Student: The site on this target, a P-II family nitrogen regulator from Actinomycetota, has an aspartate standing beside an alanine-rich helical patch, and the binder is a nanobody.

The target sequence is: MMKIEAVVVRDRVETVMEAVEAATGHVGVTVIEAVGHGREKGITHEYRGRVFESRFLPKALMTFVVRDELADAVIEAIADAARTGHENGDGICWMTPVSGVTHNRTGAPLEEKEPA

The starting nanobody is: QVQLVETGGGLVQPGGSLRLSCTASGFTFGISLRTWYRQAPGKQRELVAVITRKNIHANYTDSVRGRFTISRDNTKNMVYLQMNSLKPEDTAVYYCNVWAYDSWGQGTQVTVSS

Structure prediction before any mutation:
């Protein structure tokens, strides 16, 4: 099994999830809302006559656990769907081999075919 | 700008076959996922098939699985949809696209009728 993680722009989460489902027929995803610091412009706001720029922008960390033969298709789907057309801030994705993937309800190993 | 041109549609009898082709030009970045959609009159556009660039992995909506085959020729920037065992419910305008791209070609009409 491969764990695939991606940091994407928060507004791209649904698009990424749909792309992965379209490419693989599998939609098991965990999403953590985050803020990220990158090279893109920060958010500007004003308080008591001072201008402030927040350098942390809305991001999400998405986690997928998939069969090894699907891992490259998932990476391609994430990369395509996460792209915003801006020069920076579209995020990154990566994969990590994992073992012992277990259904919490049954305690049984996760099957290697696509789950229902 | 990506430009998409669909060809190969037509009128066929039930059980017949068609092969659709998609030319794409104006590539400005690494486009990986290639797609076919279809839209019947009065219905929303639906995803039919997806193919990846690397490893040539393909997936299909359930109603066409086993009857349709998506393929690509990366040297010619071509995407194809082989449609076998066609049914009247496959009647629609068929569109190729790149995943999440919000500009569409004219499409190609497929009509399956007795």
């Amino acid at each position: 099994m491969m764990k695939i993680e991606a940091v994407v722009v928060r507004d791209r989460v649904e698009t990424v999830m749909e792309a992965v489902e379209a490419a693989t027929g599998h939609v098991g995803v965990t999403v953590i809302e985050a803020v990220g610091h990158g090279r893109e412009k920060g958010i500007t706001h004003e308080y008591r006559g001072r201008v402030f720029e927040s350098r942390f922008l809305p991001k999400a960390l998405m986690t997928f656990v998939v069969r090894d033969e699907l891992a490259d298709a998932v990476i391609e789907a994430i990369a395509d769907a996460a792209r915003t057309g801006h020069e920076n801030g579209d995020g990154i994705c990566w994969m990590t081999p994992v073992s012992g993937v277990t259904h919490n309800r049954t305690g049984a190993p996760l099957e290697e075919k696509e789950p229902a | 700008q990506v430009q998409l041109v669909e060809t190969g549609g037509g009128l066929v009898q039930p059980g017949g076959s068609l092969r659709l082709s998609c030319t794409a030009s104006g590539f400005t970045f690494g486009i990986s996922l290639r797609t076919w959609y279809r839209q019947a009159p009065g219905k929303q556009r639906e995803l039919v098939a997806v193919i990846t660039r690397k490893n040539i992995h393909a997936n299909y909506t359930d109603s066409v699985r086993g009857r349709f085959t998506i393929s690509r020729d990366n040297t010619k920037n071509m995407v194809y949809l082989q449609m076998n065992s066609l049914k009247p419910e496959d009647t629609a305008v068929y569109y190729c696209n790149v995943w999440a791209y919000d500009s569409w070609g004219q499409g190609t009409q497929v009509t399956v009728s007795s």

How do they meet?

Tutor: Every structure and outcome here is computed, with no measured affinity behind it. Numbering runs sequentially along each chain, without an antibody scheme. The nanobody's CDR1 loop meets that aspartate, target Asp80, along with Glu76, Ala77 and Arg83. CDR2 covers target Ala22, Ala23, Asp72, Ala73 and Glu76, while CDR3 lays Trp99 against target Glu18, Ala19, Ala22 and Ala81. This is our baseline until a design beats it.

Student: I'm worried that F29Q with N59M might wreck binding. Should I be?

Tutor: Yes, binding is predicted to worsen. In the baseline, binder Phe29 rests against target Arg83, and binder Asn59 hydrogen-bonds to the backbone of target Ala22 and touches Ala23. Glutamine lacks the ring, and methionine's side chain cannot donate that bond. The design has no reliable pose, and either loss could be responsible.

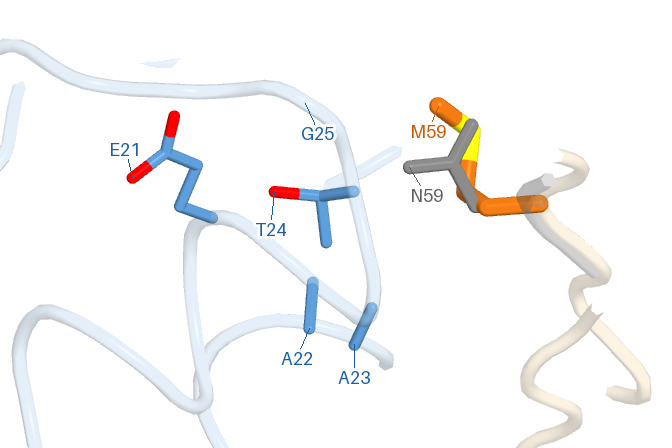
N59M near target Ala22 and Ala23, with the old side chain gray, the new one orange and target residues blue. Only one of the repeated predictions is pictured each time, with dashes for its possible hydrogen bonds; only those that persist from model to model count as bonds in the text.

Student: Compared with the baseline, does S32R with L33Y improve binding?

Tutor: No, predicted binding declines sharply. Binder Ser32 and Leu33 both hydrogen-bond to target Asp80 in the baseline, with the serine also against Glu76 and the leucine against Ala77. Arginine might seem suited to those acids, but both replacements are bulky and may crowd the helix. No dependable pose emerges to confirm that.

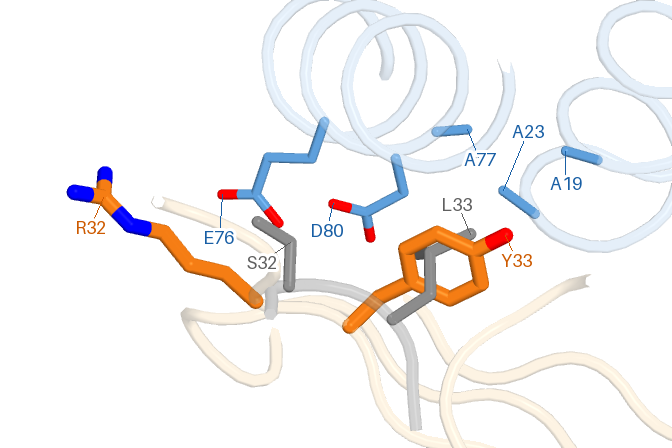
S32R and L33Y near target Glu76, Ala77 and Asp80.

Student: Does F29Q with V50W compromise binding?

Tutor: Yes, it is predicted to. Binder Val50 in CDR2 sits on target Ala22 and Ala23, a shallow surface that may leave little room for tryptophan. The Phe29 ring is missing again too, and with the pose uncertain, the effects cannot be separated.

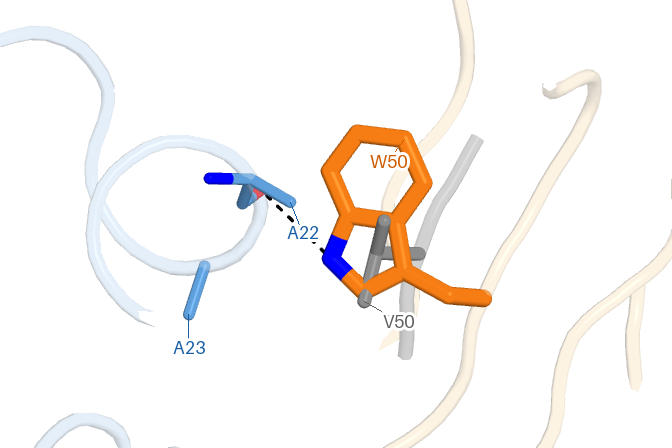
V50W beside target Ala22 and Ala23.

Student: Pick the word for G30S with T52S: stronger or weaker binding?

Tutor: Stronger, by prediction, so this becomes the baseline. Binder Gly30 only grazes target Arg83, whereas Ser30 makes a backbone hydrogen bond with it, perhaps because serine restrains the loop. Binder Ser52, a methyl group smaller than threonine, keeps target Ala73 and releases Glu76.

Other contacts shift too. Binder Leu33 trades packing on target Asp80 for Ala23, binder His57 loses its bond to target Ala23 but reaches Leu70, and binder Trp99 touches target Asp80. Neither substitution can take the credit alone.

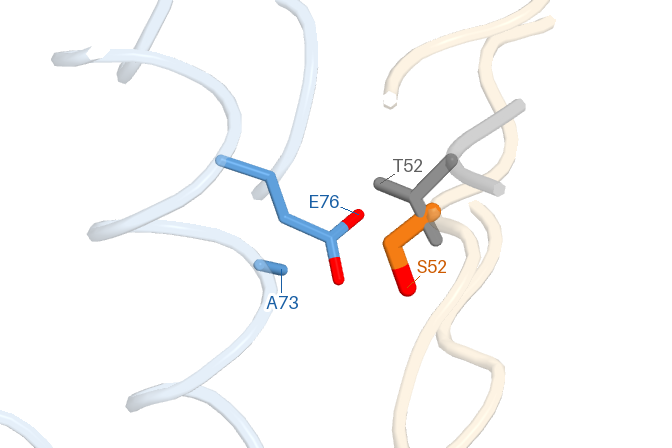
T52S beside target Ala73 and Glu76.

Student: Should I worry that I56Q, W99F and Y101G might spoil binding?

Tutor: No, together they are expected to enhance it, and all three carry forward. Binder Phe99 keeps the packing on target Ala19 and Ala22 but drops tryptophan's contacts with Glu18 and Asp80. A smaller ring may suit the alanines. Binder positions 56 and 101 have no lasting target contact before or after, and binder Ser30 and Ser32 lose their backbone bonds to target Arg83 and Asp80. The contacts don't really explain the gain.

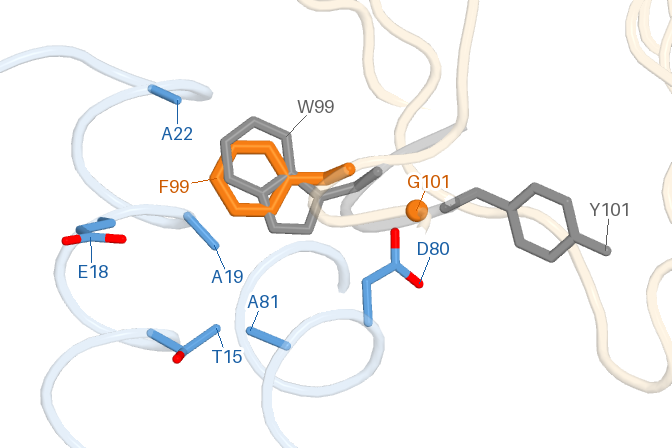
W99F and Y101G, with target Glu18, Ala19, Ala22 and Asp80.

Student: Against that baseline, is binding improved by S32G with R53L?

Tutor: No, computed binding falls steeply. Binder Gly32 just brushes target Glu76 and Asp80, as Ser32 now does, and binder Leu53 keeps arginine's backbone hydrogen bond to target Glu76. The contacts offer no explanation. Glycine might loosen CDR1, or losing a positive charge might matter near this acidic helix.

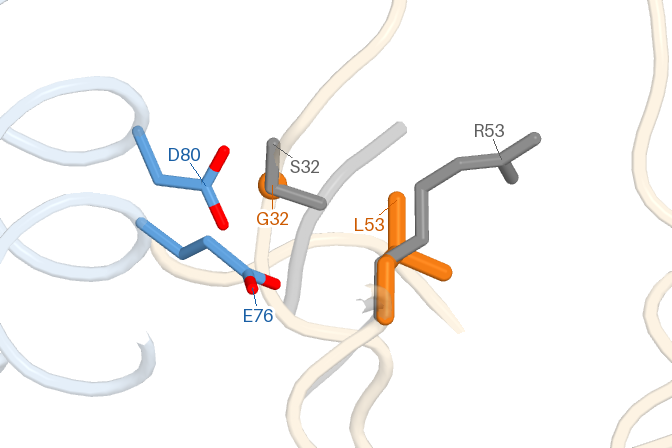
S32G and R53L near target Glu76 and Asp80.

Student: Does S32H by itself compromise binding?

Tutor: No, it is a predicted improvement and becomes the baseline. Where binder Ser32 scarcely reaches the target, His32 packs against Glu76 and Asp80 and hydrogen-bonds to Asp80 through both backbone and side chain. Binder Ser30 also regains its backbone bond to target Arg83. This substitution stands alone, so it earns the credit, probably because histidine offers both a ring to pack and a donor for the carboxylate.

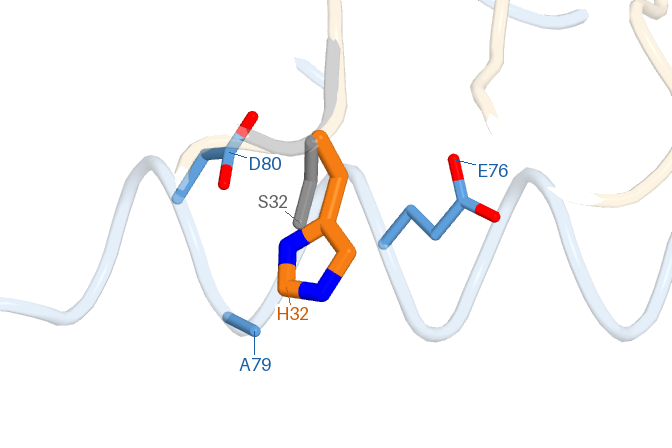
S32H beside target Glu76, Ala79 and Asp80.

Student: Stronger or weaker with I31Y and N59I?

Tutor: Much weaker, the prediction says, with no trustworthy pose. Binder Ile31 only skims target Asp80 and Arg83, but binder Asn59 now hydrogen-bonds to the backbone of target Glu21 and Ala22. Carbonyls near a helix end welcome an amide donor, which isoleucine lacks. That is a plausible cause, though the tyrosine may contribute.

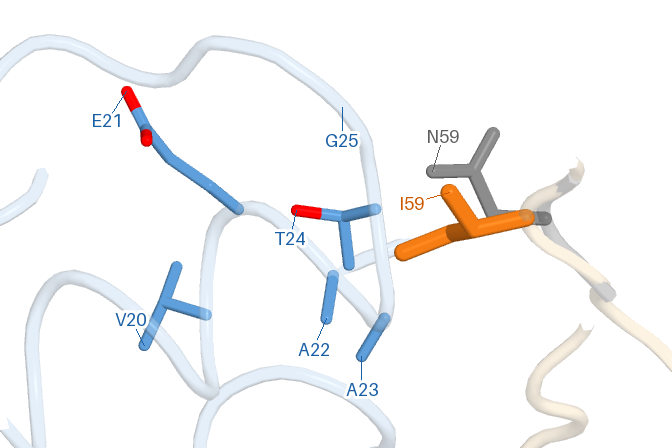
N59I laid onto the baseline pose, near target Glu21, Ala22 and Ala23.

Student: Might F29S, S52T and F99W wreck binding?

Tutor: Yes, it is predicted to worsen greatly, and the pose becomes unreliable. Serine removes the binder ring that lies on target Arg83. The other substitutions restore the larger starting residues: binder Thr52 by target Ala73, and Trp99 where Phe99 currently meets target Glu18, Ala19 and Ala22. Both allow a pose in the starting design, which casts suspicion on F29S without isolating it.

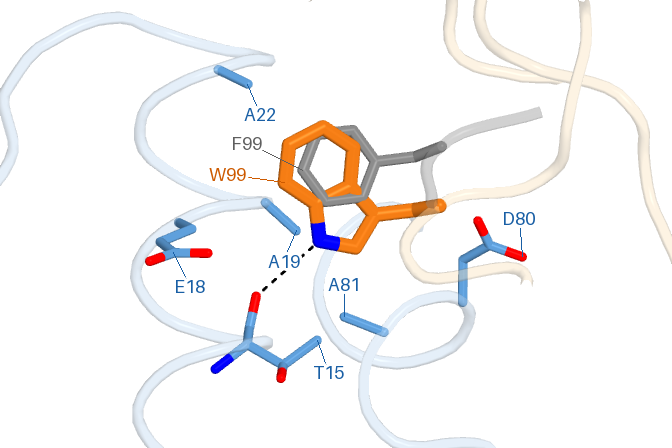
F99W near target Glu18, Ala19, Ala22 and Asp80.

Student: Does H32W with L33R improve on the baseline?

Tutor: No, modelled binding drops a long way, leaving no clear pose. Tryptophan can donate a hydrogen bond, but may be too large to reproduce binder His32's fit against target Glu76 and Asp80. Arginine puts a charge where binder Leu33 lies on target Ala23 and Ala77, whose methyl groups offer it no partner.

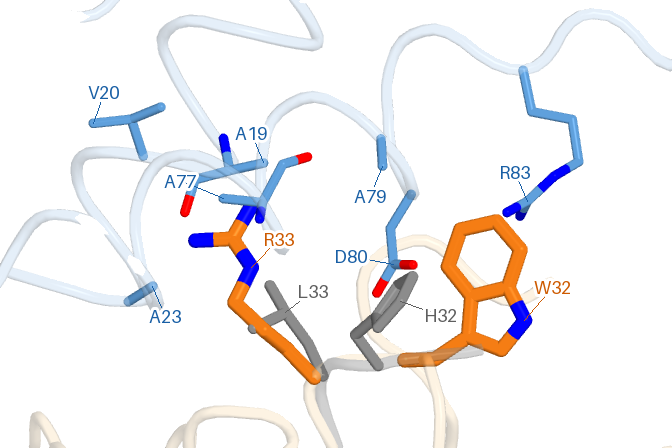
H32W and L33R laid onto the baseline pose, near target Ala23, Ala77 and Asp80.

Student: Is binding compromised by F29W with S52R?

Tutor: Yes, severely, according to the prediction. Binder Trp29 still lies on target Arg83, and binder Arg52 keeps target Ala73 while adding a salt bridge to Glu76. Binder Phe99 even reaches target Arg12 and Thr15, and binder Asn59 bonds to the backbone of target Ala23.

However, binder Ser30 and Arg53 lose their backbone bonds to target Arg83 and Glu76, and binder Val50 leaves target Ala23. The extra bulk may shift the nanobody, costing more than the salt bridge returns.

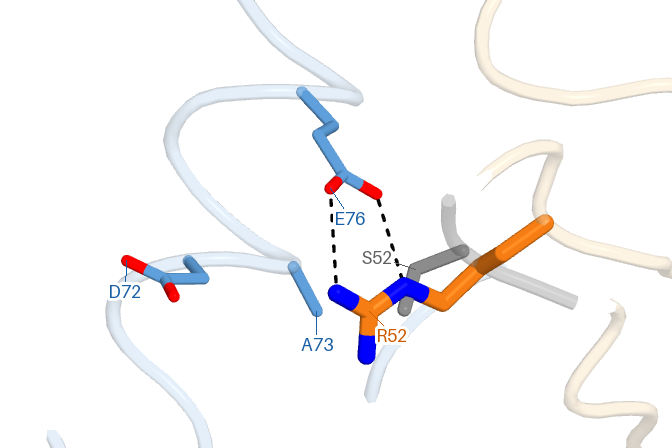
S52R beside target Asp72, Ala73 and Glu76.

Student: Which word fits A100Q, stronger or weaker?

Tutor: Weaker, by a wide predicted margin, and without a credible pose. Binder Ala100 has no persistent target contact, so no lost interaction explains this. A longer side chain might disturb CDR3 and the neighbouring Phe99. Either way, this lone substitution shows that a position can matter without holding the target.

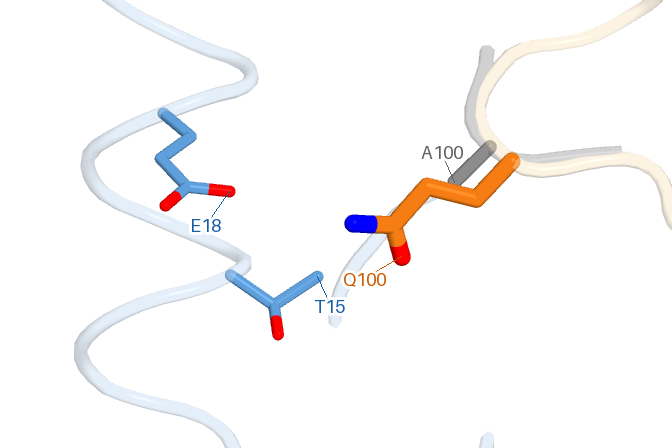
A100Q laid onto the baseline pose, near target Thr15 and Glu18.

Student: I'm uneasy about I31K with S52I. Should I be?

Tutor: Yes, binding is expected to worsen. Binder Lys31 packs on target Asp80, which isoleucine hardly touches, and binder Ile52 spreads from target Ala73 onto Asp72 and Glu76. But binder His32 loses its side-chain bond to target Asp80, and binder His57 leaves target Leu70. The new packing seems a poor trade, especially with a greasy side chain set between acids.

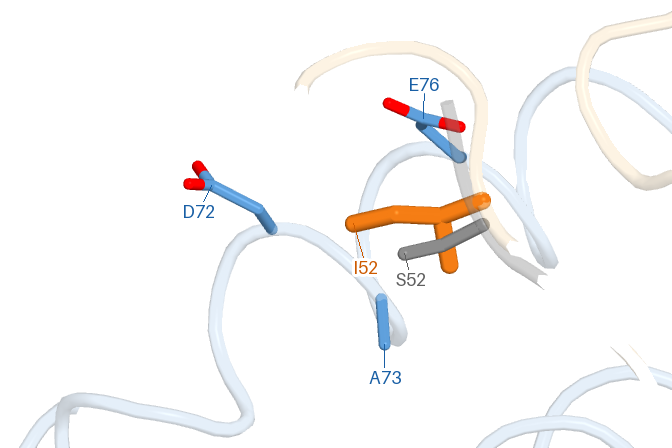
S52I beside target Asp72, Ala73 and Glu76.

Student: Do L33I, S52R and N59Q bind better than the baseline?

Tutor: No, predicted binding is far poorer, and no convincing pose forms. Isoleucine branches closer to the backbone than binder Leu33 and may fit target Ala23 and Ala77 less well. Arginine again adds bulk by target Ala73. Glutamine keeps binder Asn59's amide but may overshoot the backbone of target Glu21 and Ala22. Any of these could be responsible.

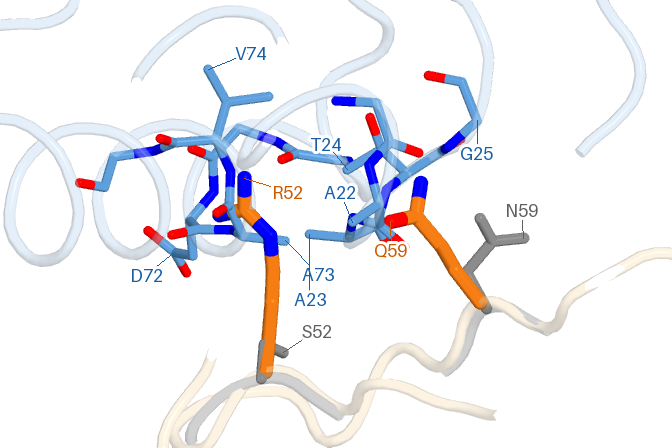
S52R and N59Q laid onto the baseline pose, near target Glu21, Ala22, Asp72 and Ala73.

Student: Does combining F29L, S30L and S52Y compromise binding?

Tutor: Yes, the computed loss is large, and the pose is uncertain. Both binder residues that hold target Arg83 change, Phe29 losing its flat ring and Ser30 becoming bulky and nonpolar. Tyrosine also puts a large ring where binder Ser52 fits against target Ala73. Crowding is plausible, but no substitution is singled out.

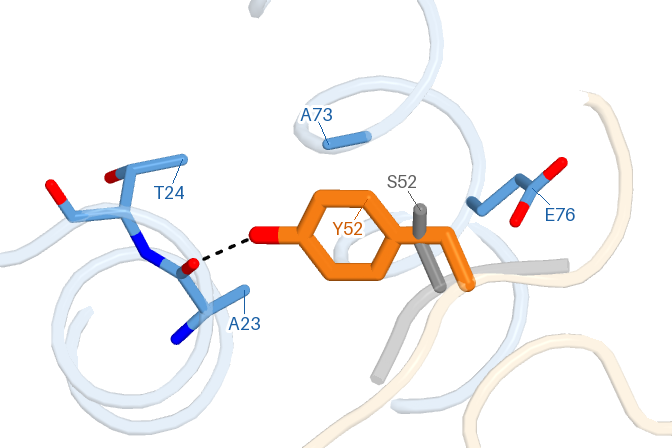
S52Y near target Ala23, Thr24, Ala73 and Glu76.

Student: And I31N with L33N, stronger or weaker?

Tutor: Far weaker in the prediction, with no settled pose. Binder Ile31 has little contact with target Asp80 and Arg83 to lose. Binder Leu33, though, covers target Ala23 and Ala77, where a polar amide would probably be a poor replacement, even if the backbone could still bond to Asp80.

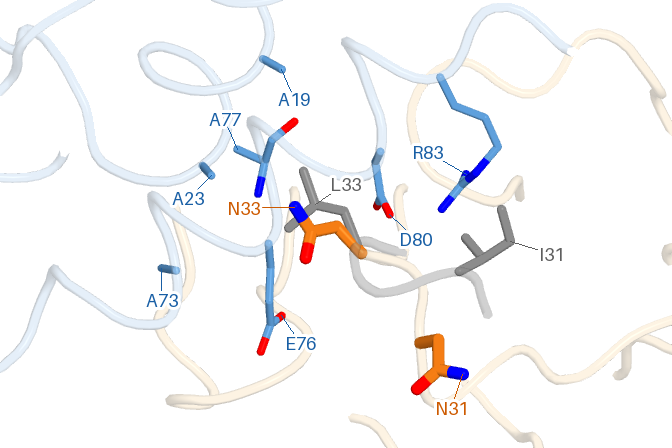
I31N and L33N laid onto the baseline pose, near target Ala23, Ala77, Asp80 and Arg83.

Student: So which design comes out best?

Tutor: The one carrying G30S, S32H, T52S, I56Q, W99F and Y101G. It is predicted to bind far better than the start, with moderate confidence in the interface.

Its sequence is: QVQLVETGGGLVQPGGSLRLSCTASGFTFSIHLRTWYRQAPGKQRELVAVISRKNQHANYTDSVRGRFTISRDNTKNMVYLQMNSLKPEDTAVYYCNVFAGDSWGQGTQVTVSS

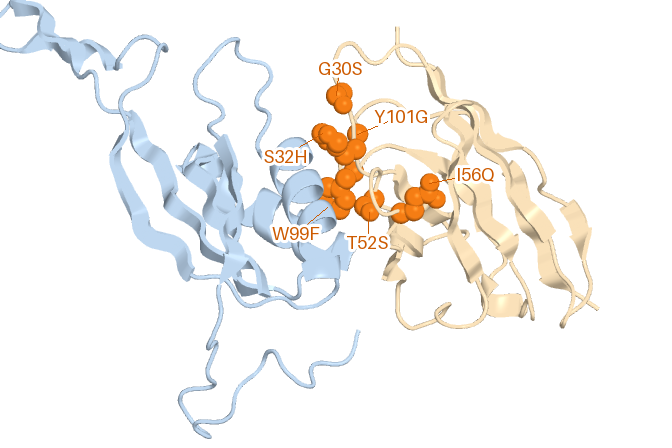
The whole final complex, with the target pale blue, the binder pale orange and side chains that differ from the start as orange spheres.

Student: What does this target want from a binder?

Tutor: Along the acidic helix, the predictions favor hydrogen bonds. Binder His32, the best-supported choice, engages target Asp80 alongside Leu33's backbone. Binder Arg53 and Lys54 make backbone bonds with target Glu76, and Lys54 forms a salt bridge with target Asp72. At target Arg83, they favor binder Phe29's ring beside a small Ser30.

Over the alanine patch, they favor moderately sized nonpolar side chains: binder Leu33, Leu47, Val50 and Phe99. At its edge, binder Asn59 supplies a short amide for the backbone of target Glu21 and Ala22, and binder His57 rests on target Thr24 and Leu70.

They argue against bulk at binder positions 50 and 52, polar or charged residues at 33, replacing Phe29 or Asn59, and glutamine at 100. Only the last warning comes from a lone substitution, so the others are less certain. Above all, they favor preserving the hydrogen bonds to the target over adding contacts that displace them.